Editing a minibinder against hydroxymyristoyl-ACP dehydratase

The target is hydroxymyristoyl-ACP dehydratase from Aeromonas.

Target sequence: MDSSLLPALLARQVTSDGVQLLLHLSADLPWFAGHFPGAPLLPGVTQLQLAIHFARAEKLFTGEFQGMDQLKFQRPLRPDDRCWLILRAHGDGQLRFEYRLGSAEDVDTLPLASNGRVKLS

Starting binder sequence: NYESPEELVEDFLRELEKAKKEGKSLDELFKIWEKFVLEAEKMNPEAIRLVIDAFEKFLAKVMKNR

The two are predicted to dock like this:
Amino acid sequence: MDSSLLPALLARQVTSDGVQLLLHLSADLPWFAGHFPGAPLLPGVTQLQLAIHFARAEKLFTGEFQGMDQLKFQRPLRPDDRCWLILRAHGDGQLRFEYRLGSAEDVDTLPLASNGRVKLS
Amino acid sequence: NYESPEELVEDFLRELEKAKKEGKSLDELFKIWEKFVLEAEKMNPEAIRLVIDAFEKFLAKVMKNR
């Protein structure tokens, strides 16, 4: 994935079943341009793409993206937000992701922005 | 080179439909997507928004037809 499309990685923590990544969604990211005037937000498709990109970079899986389900987008992610991307891999070919709004290290205390399940081969 | 955002989106959707008909993976659809986001970035914010909207609609249709 082109580096100009990526948020800044502020922190990285390994967990028992994956990793969690503190991201800064720079207002300069092209995802916010025109999407939408007066209320810029990170597209759901971009959230999915970033989850897959980082899961591959962290070597949580080696196969191909086969499908997705259980996608929920509950809170917007806005320009200059900090959020945790939480990636959990289970040995059944599934990746689960969550975005949580804020920068506190106890991520379970943070508001859930979105989550979903990615099927891998 | 594209003369308008609409021309860019038309070409983007054409490439997506071709890839779908050829049985290309979701990963390959996302590669096409990234290519066109980078092309749209060279134009203007409206082009980026239109490419995002087009891909979200395309994916919603592909997922519902499973």

All structures and binding effects here are computed rather than measured, and may be mistaken.

1. Does F55I make the binder hold the target better? No, it is predicted to bind worse. Binder Phe55 rests against target Val45, as does the smaller Ile55. Elsewhere, binder Leu26 loses contact with target Gln66, and binder Trp33 loses its hydrogen bond to target Gln49, so the ring may help seat the wider interface. The starting design remains the parent.

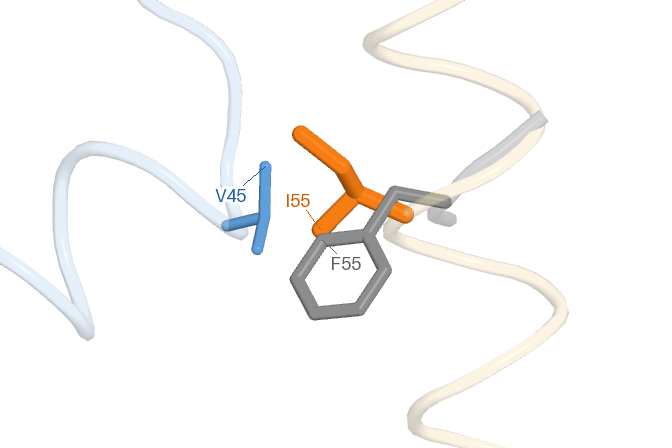
F55I beside target Val45, with the old side chain gray, the new one orange and the target residue blue. Here and below, any dashes link polar atoms that lie close in one sampled model; the text counts only contacts that most of the models share.

2. Does L26F sacrifice binding strength? No, predicted strength improves. In the binder's second helix, Phe26 meets target Phe65 and Gln66, just as leucine does. The partners are the same, but a broad aromatic ring plausibly covers them more fully. This candidate becomes the parent.

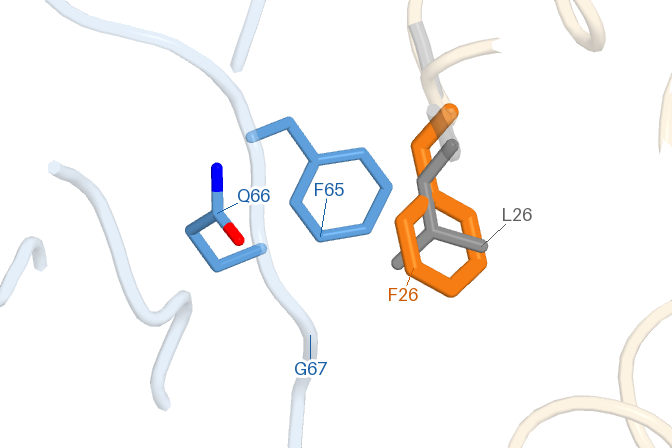
L26F with target Phe65, Gln66 and Gly67.

3. Does P45E improve complementarity at the interface? No, modelled binding worsens. Pro45, at the start of the binder's third helix, touches target Ala33, and so does glutamate, so the contacts do not explain the drop. Proline's rigid ring may help set the beginning of the helix. The parent keeps it.

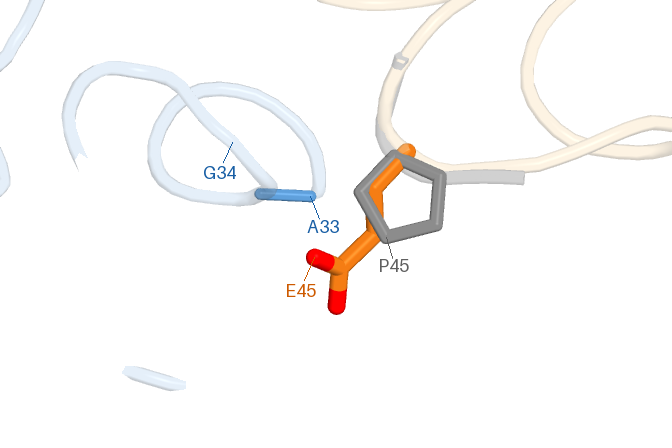
P45E with target Ala33 and Gly34.

4. Would you expect F30Y/I48W/M63W to leave the target bound more firmly than the parent does? No, the prediction is much less firmly, with no reliable bound arrangement. In the parent, Phe30 lies against target Val45, Gln49 and Phe65, Ile48 grazes target Pro30 and Ala33, and Met63 meets target Met68. All three edits add bulk, so crowding is possible, but none can be blamed alone. All are dropped.

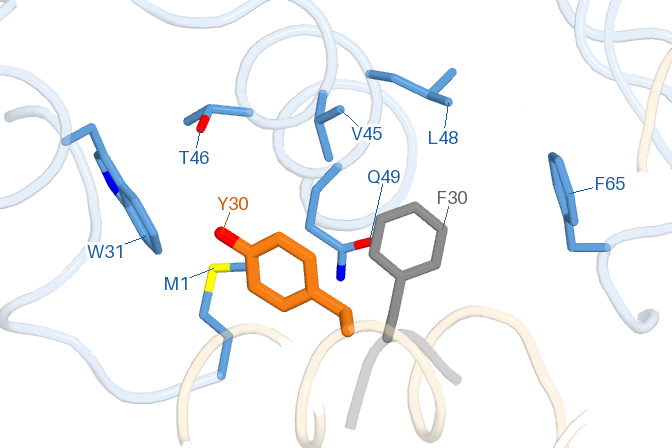
F30Y among target Met1, Trp31, Val45, Thr46, Leu48, Gln49 and Phe65.

5. What verdict would you give W33F for binding the target? Strongly unfavourable; predicted binding falls steeply, and the candidate cannot be placed with confidence. Binder Trp33 sits against target Trp31 and Val45 and hydrogen-bonds to target Gln49. Phenylalanine is still aromatic but has no side-chain donor, which suggests that the polar link matters. The parent stands.

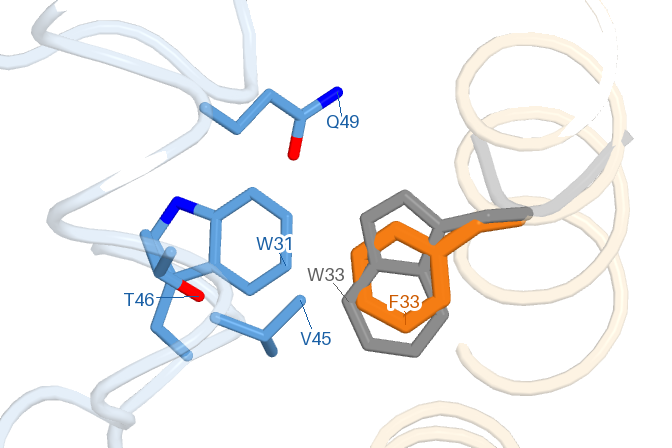
W33F laid onto the parent's pose, with target Trp31, Val45, Thr46 and Gln49.

6. Is P45S harmful or helpful to the complex? Harmful, by prediction. Binder Ser45 retains proline's contact with target Ala33, so no missing partner accounts for the result. Serine is small and uncharged yet falls short as glutamate does, pointing again to proline's shape or backbone restraint. The edit is set aside.

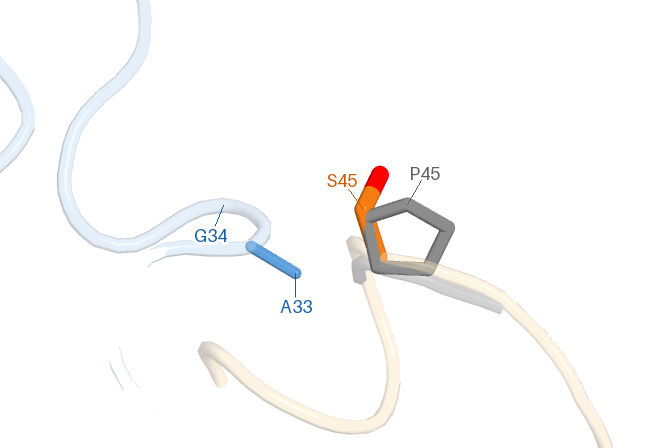
P45S with target Ala33 and Gly34.

7. Does S25H/E34Y/E56Y make the binder grip the target better? No, it is predicted to bind far worse, and its placement is uncertain. The parent's loop residue Ser25 only brushes target Glu64, but its Glu34 and Glu56 hydrogen-bond to the backbones of target Asp2 and Gly44, respectively. Bulky tyrosines might disrupt those links, though the three effects cannot be separated. The parent is unchanged.

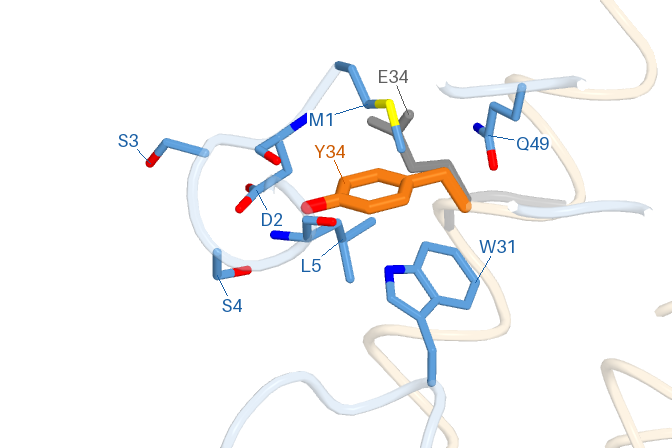
E34Y laid onto the parent's pose, with target Met1 through Leu5, Trp31 and Gln49.

8. Does I48V/D53S/R66Q sacrifice binding strength? Yes, predicted strength is lost. Binder Val48 settles against target Ala33, while position 53 has no lasting target contact before or after. At the binder's tip, Gln66 gives up arginine's hydrogen bond to the backbone of target Gln66, and binder Glu56 also loses its bond to target Gly44. Those losses may contribute, but no single edit is isolated, and none is kept.

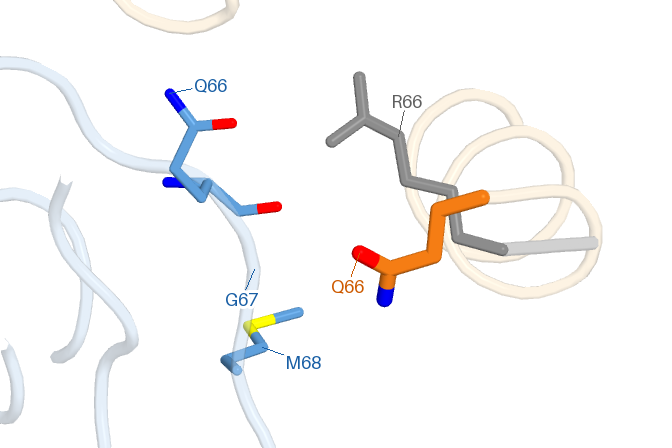
Binder edit R66Q with target Gln66, Gly67 and Met68.

9. Does M63Y improve the fit with the target? No, computed binding is essentially unchanged. Binder Tyr63 takes over methionine's contact with target Met68, while binder Arg66 loses its hydrogen bond to the backbone of target Gln66. This end of the third helix seems to accept a ring without net benefit. The parent retains Met63.

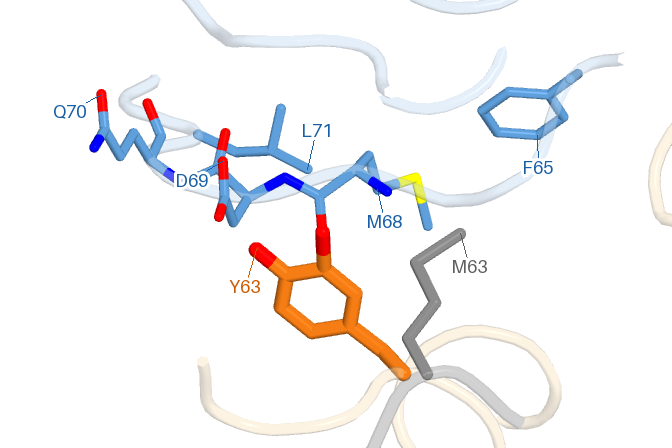
M63Y with target Phe65, Met68, Asp69, Gln70 and Leu71.

10. Do you think E41D/I48N/E56D leaves the target held more firmly than the parent does? No, far less firmly in the prediction, which yields no dependable complex. The parent's Glu41 touches target Pro30, and its Glu56 reaches target Gly44 and Val45. Aspartate shortens both side chains, while asparagine makes binder position 48 polar. Any of these could matter, and the candidate is discarded.

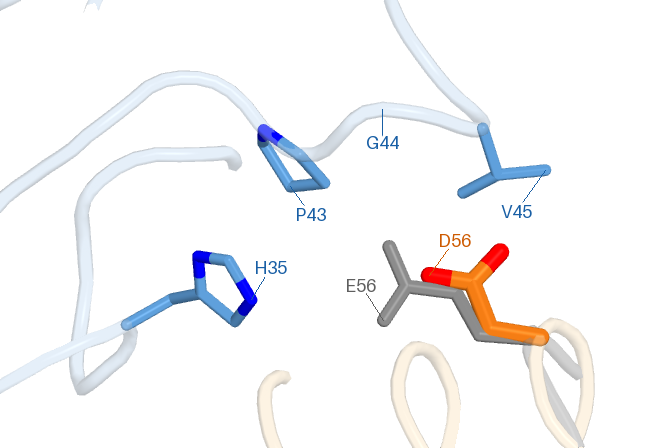
E56D laid onto the parent's pose, with target His35, Pro43, Gly44 and Val45.

11. What is your verdict on R66W for binding the target? Neutral; predicted binding is about flat. Binder Arg66 hydrogen-bonds to the backbone of target Gln66, whereas tryptophan leans against that residue. One interaction may offset the other, or the binder's last residue may simply contribute little. The parent stays.

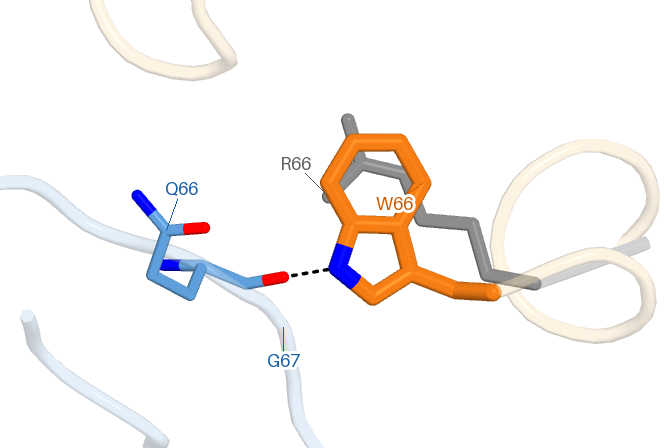
Binder edit R66W with target Gln66 and Gly67.

12. Is P45V harmful or helpful to the complex? Very harmful, as modelled. Binder Val45 still meets target Ala33, and binder Ile48 and Ile52 gain contacts with target Ala33 and Trp31, respectively. Farther along, however, binder Phe55 leaves target Val45, and binder Glu56 loses its bond to target Gly44. Replacing proline with a branched side chain may shift the third helix. Pro45 stays in the parent.

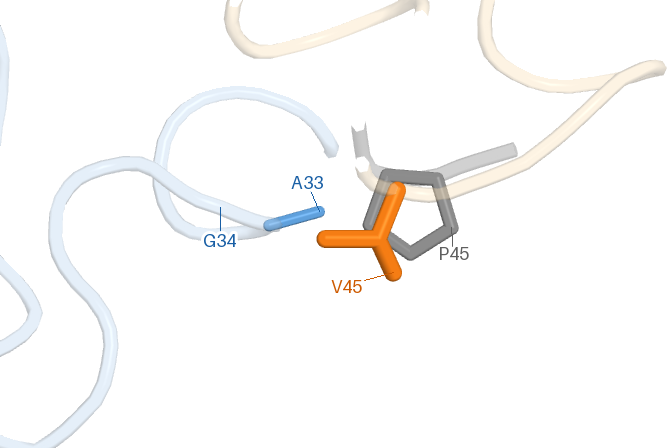
P45V with target Ala33 and Gly34.

13. Does W33R make the binder hold the target better? Yes, predicted binding goes up. Binder Arg33 preserves tryptophan's contacts with target Trp31 and Val45 and its hydrogen bond to Gln49, and adds a bond to target Thr46. Arginine's long stem and donor-rich tip seem to suit this partly greasy, partly polar site. Binder Leu59 also gains target Met68, although binder Ile52 loses target His35 and binder Glu56 loses its bond to target Gly44. This candidate becomes the parent.

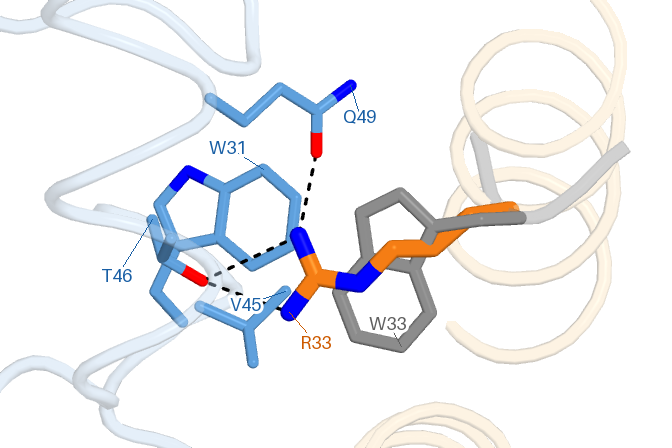
W33R with target Trp31, Val45, Thr46 and Gln49.

14. Does D27Y/P45T/E56V sacrifice binding strength? Yes, a great deal of predicted strength, and no trustworthy pose emerges. The parent's Asp27, though near the like charge of target Glu64, forms a salt bridge with target Arg56 and hydrogen-bonds to the backbone of target Phe65. Tyrosine cannot supply that charge. The other edits remove binder Pro45 and alter a contact with target Val45, so the cause is unresolved. None is carried forward.

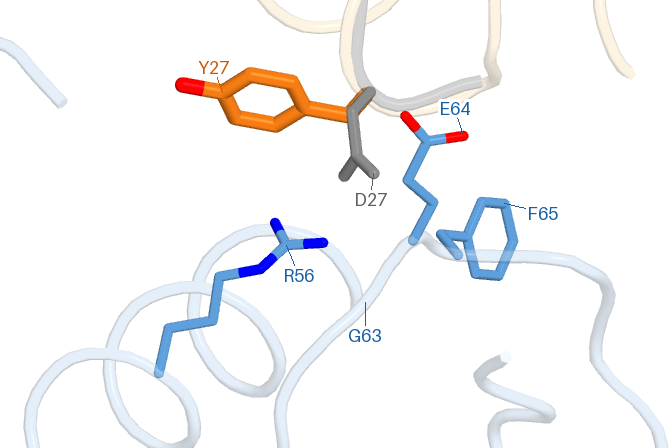
D27Y laid onto the parent's pose, with target Arg56, Gly63, Glu64 and Phe65.

15. Does I48S improve complementarity with the target? No, modelled binding stays about the same. Binder Ile48 touches target Pro30 and Ala33 in this parent, while serine reaches only Ala33. Binder Phe30 loses target Val45, and binder Glu34 trades its hydrogen bond with target Asp2 for one with Gln49. These shifts may roughly balance, and the parent keeps Ile48.

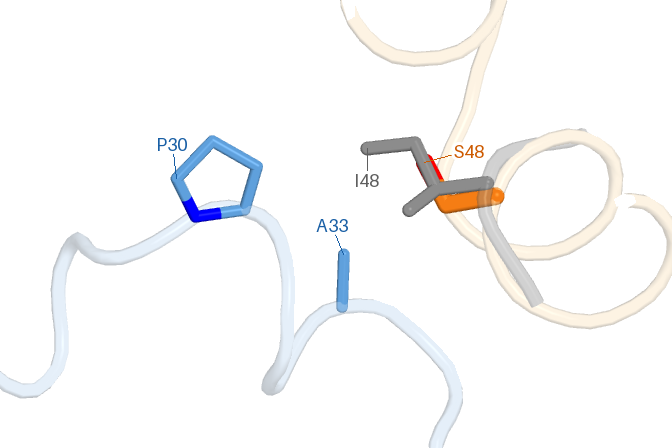
I48S with target Pro30 and Ala33.

16. Would you say E34L leaves the target bound more firmly than the parent does? No, it is predicted to be far less firmly bound, with no convincing placement. Binder Glu34 lies along target Met1, Asp2 and Leu5 and hydrogen-bonds to the Asp2 backbone. Leucine removes a like-charge pairing with that aspartate but also forfeits the bond, which appears to matter more. The parent keeps Glu34.

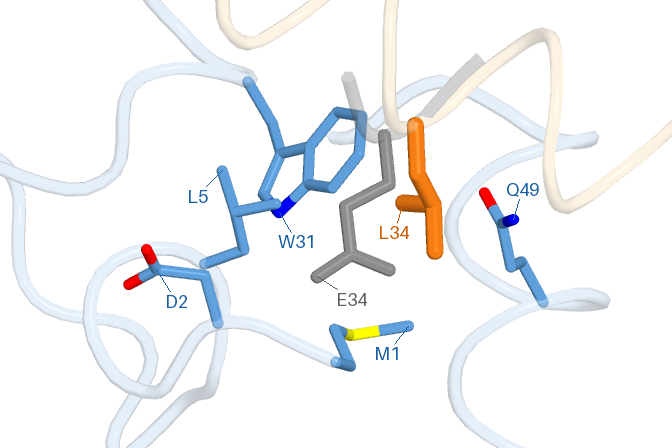
E34L laid onto the parent's pose, with target Met1, Asp2, Leu5, Trp31 and Gln49.

17. What verdict would you give E41I/D53E/R66Q? Favourable; predicted binding rises. Binder Ile41 replaces glutamate against target Pro30, plausibly a better match for that nonpolar ring. Binder Glu53 now skims target Phe36, while binder Gln66 loses arginine's faint touch on the target. Binder Phe26 also gains target Met68, and binder Asp27 is no longer close to target Glu64. The credit belongs to the edits as a set, and this candidate becomes the parent.

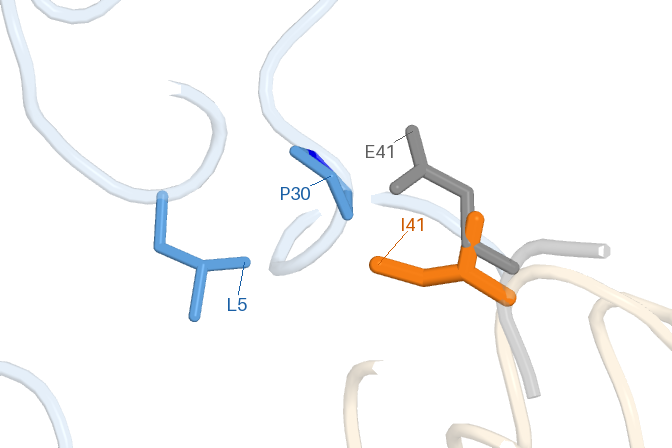
E41I with target Leu5 and Pro30.

18. Is F26M/R33I/E56D harmful or helpful to the complex? Severely harmful, by prediction. Where binder Phe26 spans target Phe65 through Met68, methionine reaches only Phe65. Binder Ile33 loses arginine's packing and hydrogen bonds, merely grazing target Gln49, and binder Asp56 and Phe30 both lose hold of target Val45. The interface thins in several places, so no one edit takes the blame. The parent stands.

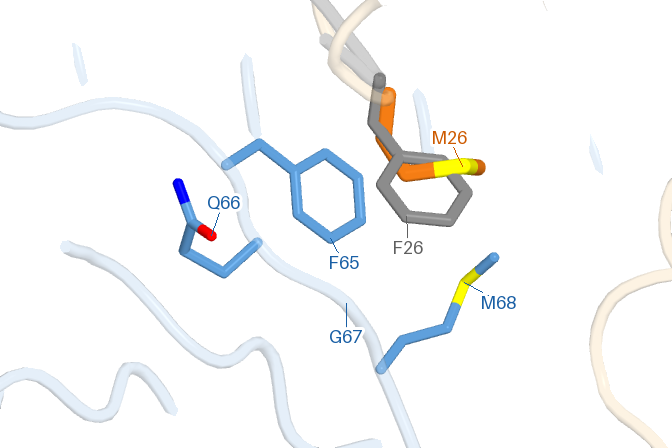
F26M with target Phe65, Gln66, Gly67 and Met68.

19. Does E56A make the binder grip the target better? No, predicted binding stays about level. Binder Glu56 rests on target Val45, which alanine scarcely reaches. The long acidic side chain therefore seems dispensable in this parent, a reason not to blame position 56 for the earlier combined losses. The edit is not adopted.

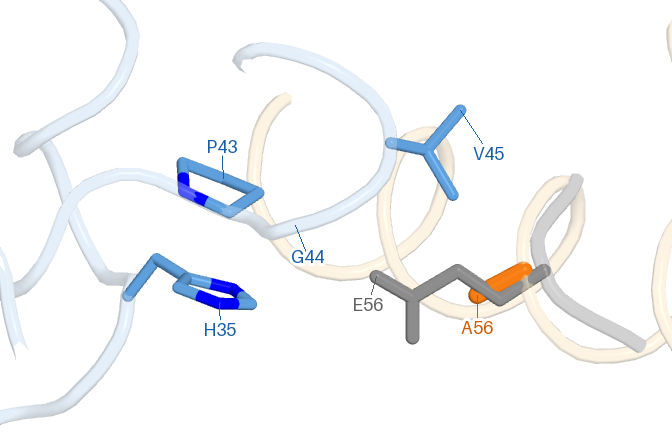
E56A with target His35, Pro43, Gly44 and Val45.

The best design overall is candidate 17, which carries L26F/W33R/E41I/D53E/R66Q. It is predicted to bind far better than the starting design, and its interface is modelled with confidence.

Final binder sequence: NYESPEELVEDFLRELEKAKKEGKSFDELFKIREKFVLEAIKMNPEAIRLVIEAFEKFLAKVMKNQ

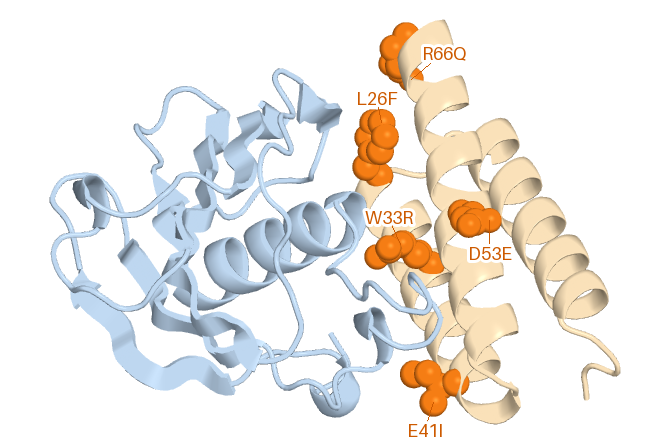
The final complex, with the target pale blue, the binder pale orange and side chains that differ from the start as orange spheres.

Against this target, the predictions favor a second helix that combines broad packing with well-placed polar groups. Binder position 26 does best with an aromatic ring across target Phe65 through Met68. Position 33 calls for a long hydrogen-bond donor, with arginine the best of those tried, lying against target Trp31 and Val45 while reaching Thr46 and Gln49. Position 34 favors glutamate, bonded to the backbone of target Asp2. Binder Asp27 at target Arg56, Phe30 at target Val45, Gln49 and Phe65, and Ile41 at target Pro30 also look worth keeping, though none is tested alone.

On the binder's third helix, the predictions favor Pro45 beside target Ala33 and Phe55 against target Val45, with binder Ile52, Leu59 and Met63 adding nonpolar contact. Binder positions 48, 56, 63 and 66 each tolerate the one edit tried alone there. The changes to avoid are replacing Pro45, shrinking Phe55, and putting purely nonpolar side chains at 33 or 34.